Side-chain preferences of an antibody Fv at a helical site on a phage protein

A helical surface that mixes hydrocarbon side chains with amides and acids poses a double problem for a binder, which must cover the nonpolar patches while providing partners for the polar groups it removes from water. The target, a phage protein from bacteria, presented such a surface to an antibody Fv.

The target sequence, possibly one domain of the protein, was: MSVESNTMIEELGDKGHWLRKFRKAKNLNTLQLMVSNAIDKYHKTPAIAAAIYLAECQREREMEQGRYLDR

The starting design was: VH: QVQLVQSGAEVKKPGASVKVSCKASGYTFTSYTIHWVRQAPGQGLEWMGRIFFGAGETKYAPRLQDRVTMTRDTSTSTVYMELSSLRSEDTAVYYCARTPLQLSRRSKGEIYWGQGTTVTVSS VL: DVVMTQSPLSLPVTLGQPASISCKSSQSGPEKLIKLGLNWFQQRPGQSPRRLIYKISSSDSGVPDRFSGSGSGTDFTLKISRVEAEDVGVYYCMQSVNLPITFGQGTRLEIK

In silico complex, binder last:
């Protein structure tokens, strides 16, 4: 396992990383497609998949409330 | 082999609460989701909500969100569903089901069902 | 909430004959997402539900090849090429694209 692999897993396993990406979605359909595409790529790495899904959950709450949330 | 074992049948009066447990065995990893689905006598399936087992993140059906709470205990691999302010129309078999983390985004993978828990609400 | 509408609700079938169950979704949206979330479940009498089909047409593990799924857009179909006695039960389509997850009303299959 390379240093770049370890750094990538640490970065991609962070909910905040994915939330920043998902905050660019303008509507629910776009968010859902972004999440689906990310999962297509990373589903075999459980820590990354979990970060993606938790970020999706937070972004959905943000869209419902019309504001960014801390968690 | 993964197995989900639910707590036993419950008889409750209107206005009471019920807490059903769902214990998972046969795995050591926590990246899965437990859903709760109920079925009134002679009726179809109704999704109640889900909990991500590892993070404890929940989402509930809007019809039930004021009355349902899902929690988990990572040390015992057990998920709980509590339904409050019971009514006769809450009489149903309550199922837990284990799925991949977000079934809505990745549906391939094993789905395991508990045996069901009958909850009877009678006056 | 997405409404899943099945027809027929009751399906008596002669053993060995084909069966077909329709499911229509009130959902719209990208085809990729709809495909990912379209599933079929079987519930035999007295048992927990069992998934038969996911992603519209993919067979789940251990499902006999006489079960097949098809469809696109908002219209989906489950077919059984030759009904067997063990196929008695209730069949549900289910969408998992948007929460809350919603099921069709169920189609009760029984042998004439």
């Amino acid at each position: 396992m390379s240093v770049e692999s370890n750094t990538m897993i640490e970065e991609l396993g962070d909910k905040g990383h994915w939330l920043r990406k998902f905050r660019k979605a303008k509507n629910l359909n776009t968010l859902q497609l972004m999440v689906s595409n990310a999962i297509d790529k990373y589903h075999k790495t459980p820590a990354i998949a979990a970060a993606i899904y938790l970020a999706e959950c937070q972004r959905e709450r943000e869209m419902e409330q019309g504001r960014y949330l801390d968690r | 082999q993964v197995q989900l074992v639910q707590s036993g049948a419950e008889v409750k009066k209107p206005g009471a609460s019920v807490k059903v447990s769902c214990k998972a065995s046969g795995y050591t990893f926590t990246s899965y989701t437990i859903h709760w689905v109920r079925q009134a006598p002679g009726q179809g399936l109704e999704w109640m909500g889900r909990i991500f087992f590892g993070a404890g993140e929940t989402k509930y059906a809007p019809r039930l969100q004021d009355r349902v709470t899902m929690t988990r205990d990572t040390s015992t691999s057990t998920v709980y569903m509590e339904l409050s302010s019971l009514r006769s129309e809450d009489t149903a078999v309550y199922y837990c089901a284990r799925t991949p983390l977000q079934l809505s985004r990745r549906s391939k993978g094993e789905i395991y069902w508990g045996q069901g828990t009958t909850v009877t609400v009678s006056s | 909430d997405v409404v899943m509408t099945q027809s027929p609700l009751s399906l008596p079938v002669t053993l060995g004959q084909p069966a077909s169950i329709s499911c229509k979704s009130s959902q719209s949206g990208p085809e990729k997402l709809i495909k990912l979330g379209l599933n079929w479940f079987q519930q035999r009498p007295g048992q927990s539900p069992r998934r038969l089909i996911y992603k519209i047409s993919s067979s789940d593990s251990g499902v006999p090849d006489r079960f097949s799924g098809s469809g696109s857009g908002t219209d989906f179909t489950l077919k059984i090429s030759r009904v067997e006695a063990e196929d008695v039960g209730v069949y549900y389509c289910m969408q998992s694209v948007n929460l809350p997850i919603t099921f069709g009303q169920g189609t009760r299959l029984e042998i004439k």

All structures and binding effects described here were computed, and none was measured. Each round compared a single swap with the parent, the best design up to that point. Binder residues carry the prefix VH or VL, and residues without a prefix belong to the target. Numbering runs sequentially along each chain and follows no antibody scheme.

Round 1 made the swap VH R105S in CDR-H3, where the arginine lay against target Q32 and V35 and formed salt bridges with E56 and E60. The change seemed to hurt predicted binding, and the parent was kept. The variant could not be placed reliably on the target, so the cause was uncertain, although a short, neutral serine could hardly have replaced the contacts that arginine made in this parent.

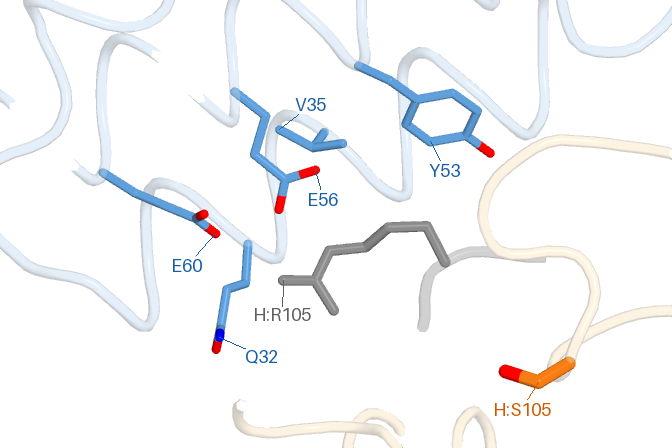
VH R105S is laid onto the parent's pose near target Q32, V35, E56 and E60, with the old side chain in gray, the new one in orange and target residues in blue. Each close-up shows one of several predicted models, with close polar atoms joined by dashes; some don't hold up in repeat predictions, and the text doesn't count them.

Round 2 introduced VH Q102Y in the same loop. The glutamine rested on target Y53 and hydrogen-bonded to E56. The effect on computed binding was favorable, and the variant became the parent. Tyrosine kept both interactions, reached V35 and I39, and added a hydrogen bond to the backbone of Y53. Its ring probably covered more nonpolar surface while its hydroxyl preserved the polar role of the amide. This apparently outweighed losses nearby, including the salt bridge from VH R105 to target E60.

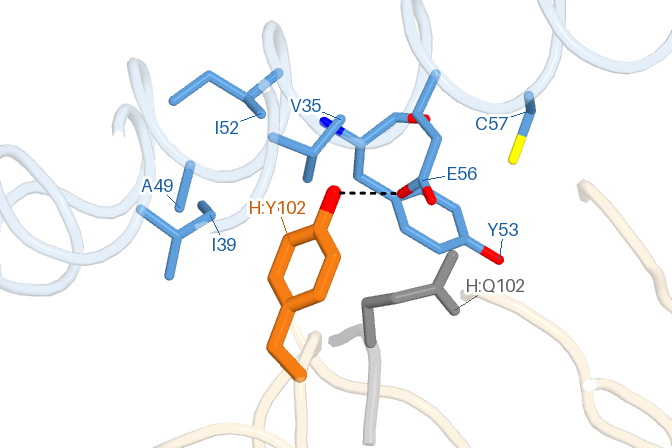
VH Q102Y is shown with target V35, I39, Y53 and E56.

In round 3, VH Y102I replaced that tyrosine, which touched target V35, I39, Y53 and E56. Predicted affinity declined steeply from the parent's, so tyrosine stayed. No dependable pose emerged. Isoleucine has neither a flat ring nor a hydroxyl, which suggested that hydrophobicity alone was insufficient here.

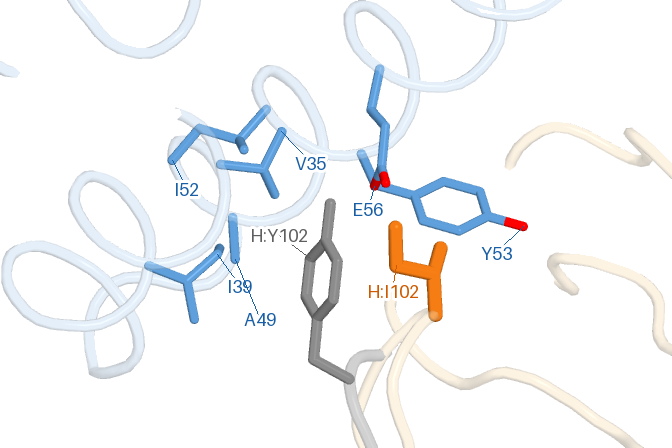
VH Y102I is laid onto the parent's pose among target V35, I39, Y53 and E56.

Round 4 tested VH R106P. In the parent, this arginine hydrogen-bonded to target S36, leaned on I39 and paired with D40. The variant was predicted to underperform the parent by a wide margin and was set aside. Its position on the target was unresolved. Proline could not have supplied the same polar contacts, and its constrained backbone may also have distorted CDR-H3.

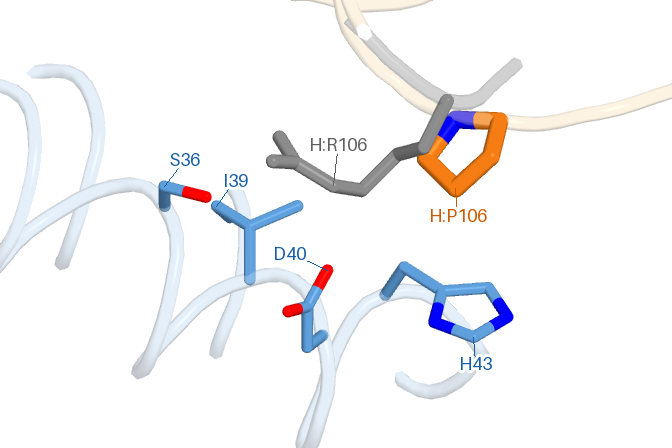
VH R106P is laid onto the parent's pose beside target S36, I39, D40 and H43.

Round 5 moved to CDR-H1 with VH S31Y, at a serine that only grazed target P46. The swap appeared to help modelled binding and was carried forward. Tyrosine spread across P46, A47 and A50, while VH K59 gained contact with target C57. Proline and alanine offer a low, nonpolar surface, which a broad ring probably covered better than a small polar side chain could.

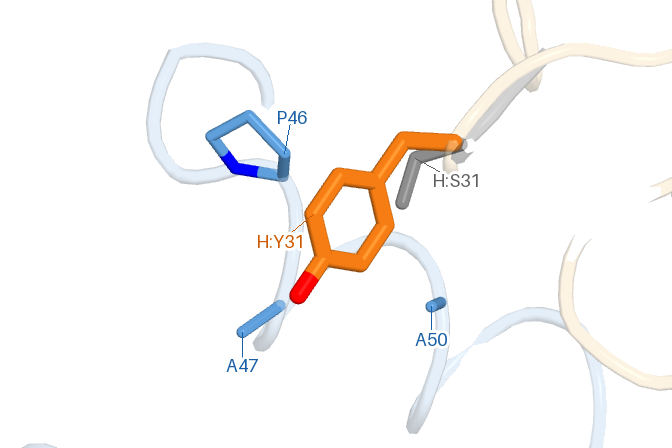
VH S31Y is shown with target P46, A47 and A50.

Round 6 made VL N98R in CDR-L3, where the parent's asparagine had only marginal contact with target L28 and Q32. The predicted effect on binding was favorable, giving a new parent. Arginine lay against L28 and hydrogen-bonded to N29 and Q32, and VL K32 gained a hydrogen bond to target S36. Since the arginine formed no salt bridge, its reach and hydrogen-bond donors probably mattered more than its charge.

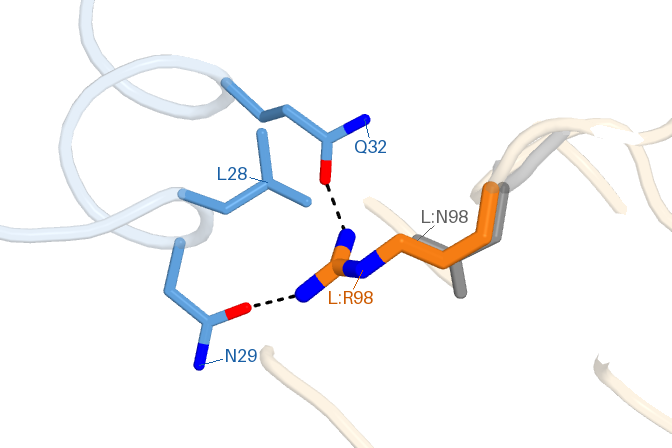
VL N98R is shown with target L28, N29 and Q32.

Round 7 examined VL L33T in CDR-L1, at a leucine that sat against target Q32 and L33. Computed affinity fell far below that of the parent, which was retained. Threonine scarcely reached target L33. VL P30 also lost contact with that residue, and VL K32 lost its hydrogen bonds to target S36 and N37. The longer leucine may therefore have both covered nonpolar surface and seated the surrounding loop.

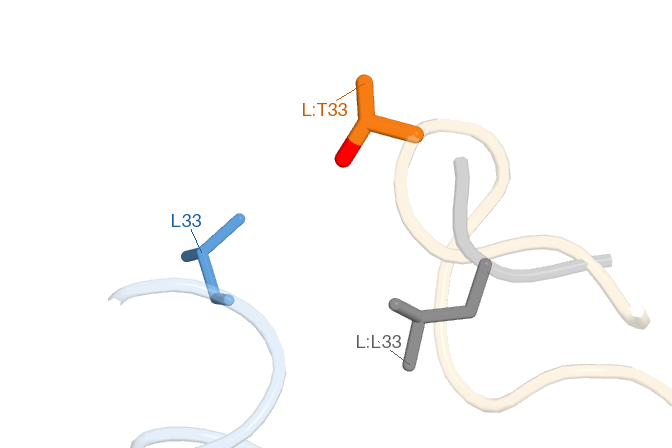
VL L33T is shown near target L33, with the parent laid onto the variant's pose.

Round 8 applied VH T33L to a CDR-H1 threonine that had no persistent contact with the target. The variant outperformed the parent in the predictions and replaced it. Leucine reached target Y53, and the likely benefit was additional nonpolar packing around a ring that other VH residues already touched.

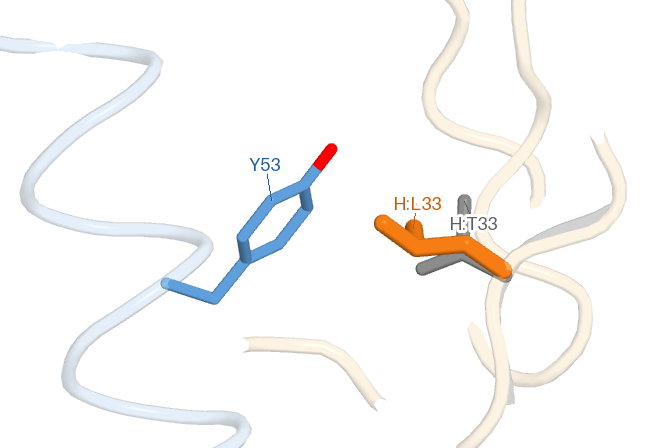
VH T33L is shown with target Y53.

Round 9 tested VL P30N, at a proline resting on target N29 and L33. The change seemed to weaken predicted binding and was dropped. Asparagine only brushed N29, and although some packing appeared elsewhere, VL K32 and VH R105 lost hydrogen bonds to the target. Proline probably offered both a compact nonpolar surface and a restraint on the shape of CDR-L1.

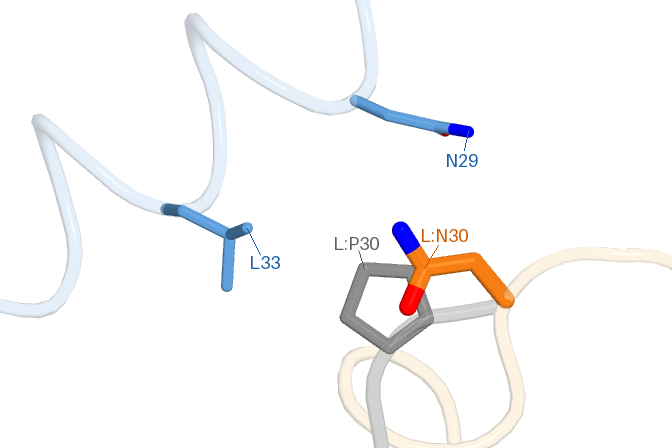
VL P30N is shown with target N29 and L33.

Round 10 introduced VH K59H in CDR-H2, where lysine touched target C57 and formed a salt bridge with E60. The effect on modelled binding was neutral, and lysine remained. Histidine kept the C57 contact without the salt bridge, and VH R50 lost its packing on target Y53. The ion pair thus seemed to contribute little, as is common when water competes for the charges.

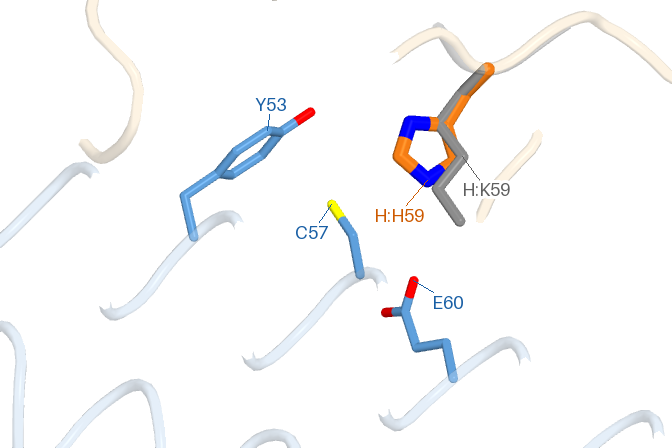
VH K59H is shown with target Y53, C57 and E60.

Round 11 made VH R105Y. By this stage the arginine had different partners from those of round 1: it hydrogen-bonded to target S36, including its backbone, lay along I39 and H43, and paired with D40. Predicted affinity showed no real departure from the parent, which was kept. Tyrosine contacted I39, D40 and H43 and hydrogen-bonded to D40. Either these contacts compensated for the old ones, or the position now contributed little.

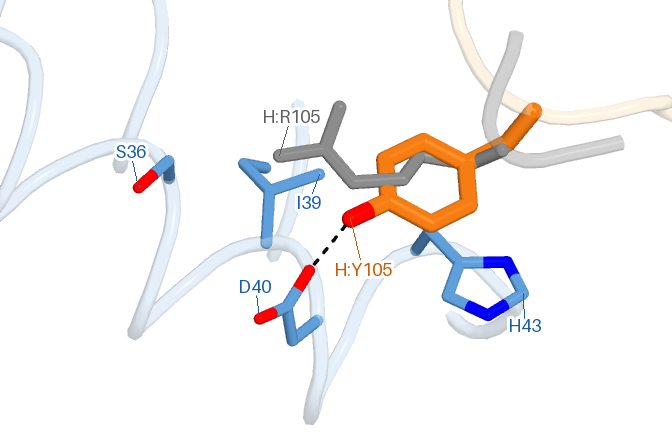
VH R105Y is shown with target S36, I39, D40 and H43.

Round 12 tested VL I56A, at a CDR-L2 residue with no stable target contact. The variant was predicted to perform like the parent and was not adopted. Alanine likewise stayed clear of the target, the probable reason for the tolerance. Contacts shifted elsewhere, including the loss of the bond from VH Y102 to the backbone of target Y53, so individual modelled hydrogen bonds deserved cautious interpretation.

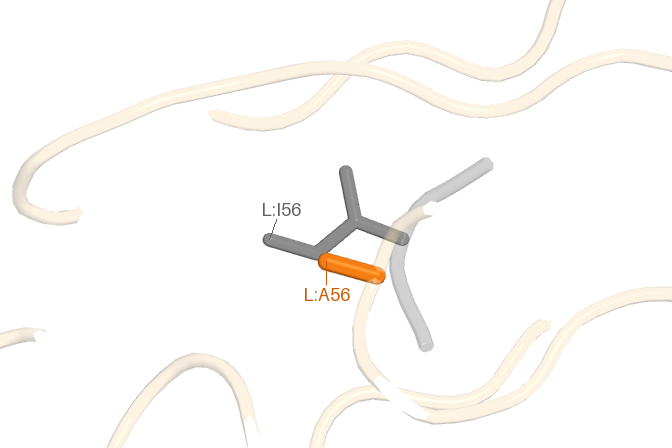
VL I56A is shown with no target residue close enough to be drawn.

In round 13, VL R98Y replaced the arginine that touched target L28 and hydrogen-bonded to N29 and Q32. The swap seemed to leave computed binding unchanged, and arginine was retained. Tyrosine lay against L28 and Q32 and kept a hydrogen bond to N29, supporting the inference that a large side chain with a polar tip sufficed, with or without charge.

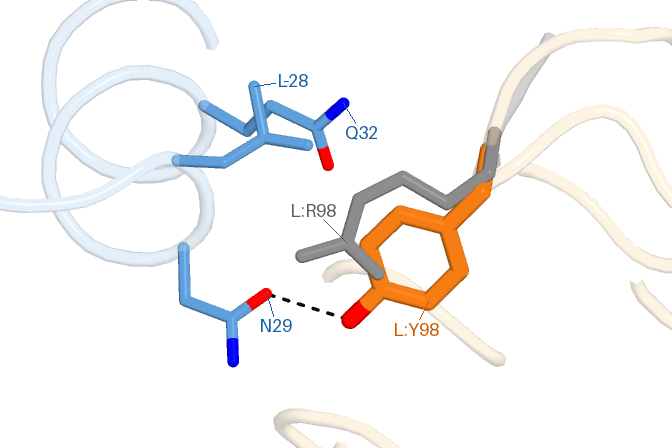
VL R98Y is shown with target L28, N29 and Q32.

Round 14 examined VH E57I in CDR-H2. The glutamate hydrogen-bonded to target Y53 and lay against Y53, L54 and C57. The predicted effect on binding was strongly detrimental, and the parent stood. Isoleucine touched A50, Y53 and L54 but made no hydrogen bond, while VH R50 lost its hold on target Y53 and VH A55 parted from target L54. The carboxylate may have organized a polar network around Y53 that nonpolar contact could not replace.

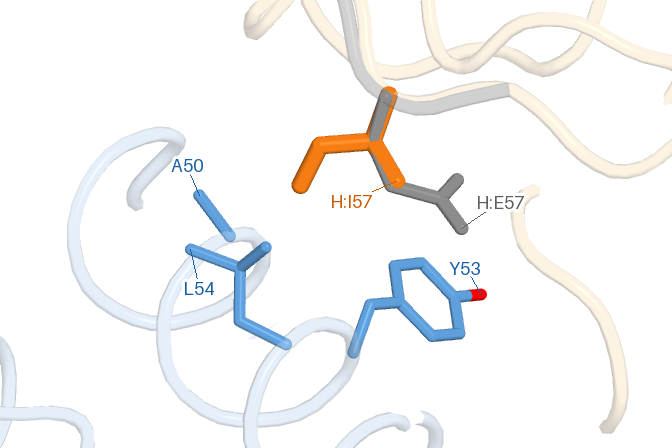
VH E57I is shown with target A50, Y53 and L54, with the parent laid onto the variant's pose.

Round 15 made VH R50F, at an arginine that both pressed against target Y53 and hydrogen-bonded to it. Expected affinity dropped sharply relative to the parent, and the swap was discarded. Phenylalanine made only glancing contact with Y53, and VH L33 lost that contact too, among other shifts. A rigid ring with no hydrogen-bond donor probably fitted poorly where a flexible, polar arginine had been.

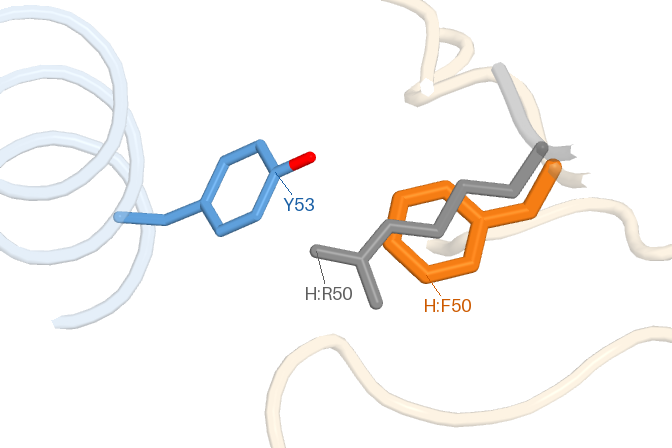
VH R50F is shown with target Y53.

Round 16 introduced VH R105E, reversing the charge of the residue that engaged target S36, I39, D40 and H43. In the predictions the variant performed like the parent, which remained in place. Glutamate made no lasting target contact, although VH R106 picked up target H43 and VL K32 picked up target L33. The contacts did not readily explain this tolerance. Together with round 11, it suggested that VH R105 was dispensable in this parent, and that the penalty for serine may have belonged to the earlier arrangement of the loop.

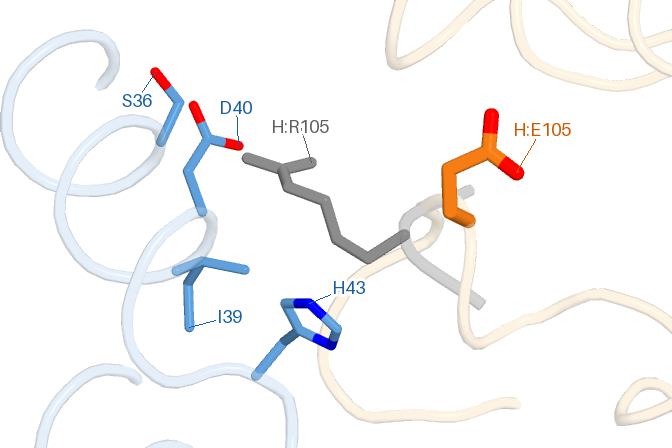
VH R105E is shown with target S36, I39, D40 and H43.

Round 17 tested VL R98I, again at the arginine contacting target L28, N29 and Q32. The change appeared to hurt predicted binding and was not kept. Isoleucine only skimmed Q32, and VL P30, VL K32 and VH R105 each lost contact with part of the site. It presumably lacked the reach and polar tip shared by arginine and tyrosine, whereas asparagine had been polar but too short.

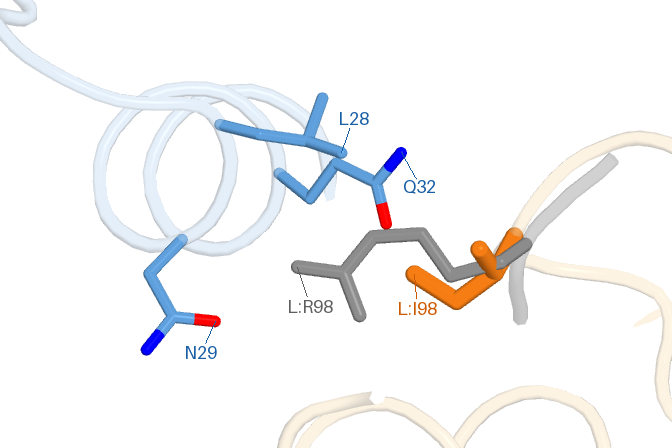
VL R98I is shown with target L28, N29 and Q32.

The best design overall was the parent established in round 8, combining VH S31Y/T33L/Q102Y with VL N98R. It was predicted to bind far better than the starting design, and its interface was modelled with confidence.

Its sequence was: VH: QVQLVQSGAEVKKPGASVKVSCKASGYTFTYYLIHWVRQAPGQGLEWMGRIFFGAGETKYAPRLQDRVTMTRDTSTSTVYMELSSLRSEDTAVYYCARTPLYLSRRSKGEIYWGQGTTVTVSS VL: DVVMTQSPLSLPVTLGQPASISCKSSQSGPEKLIKLGLNWFQQRPGQSPRRLIYKISSSDSGVPDRFSGSGSGTDFTLKISRVEAEDVGVYYCMQSVRLPITFGQGTRLEIK

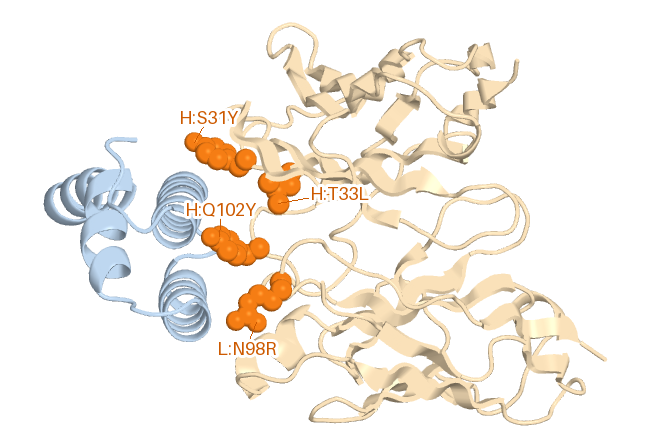
The whole final complex is shown with the target in pale blue, the binder in pale orange and the side chains that differ from the start as orange spheres.

Taken together, the predictions favored a binder that surrounded target Y53 with both packing and hydrogen bonds, through tyrosine at VH 102, arginine at VH 50, glutamate at VH 57 and leucine at VH 33. Beyond this center, they favored a broad ring at VH 31 over target P46, A47 and A50, and a long, hydrogen-bonding side chain at VL 98 beside target L28, N29 and Q32. Proline at VL 30 and leucine at VL 33 suited the surface around target L33. VH F52, VH A55, VH L101, VL K32 and VL V97 also made contact, but their preferences went untested.

The predictions tolerated the swaps tried at VH 59 and VL 56, and the later ones at VH 105, so salt bridges to target D40 and E60 from those VH positions appeared optional. They disfavored proline at VH 106, small polar residues at VL 30 and VL 33, and purely nonpolar replacements for the hydrogen-bonding side chains at VH 50, VH 57, VH 102 and VL 98.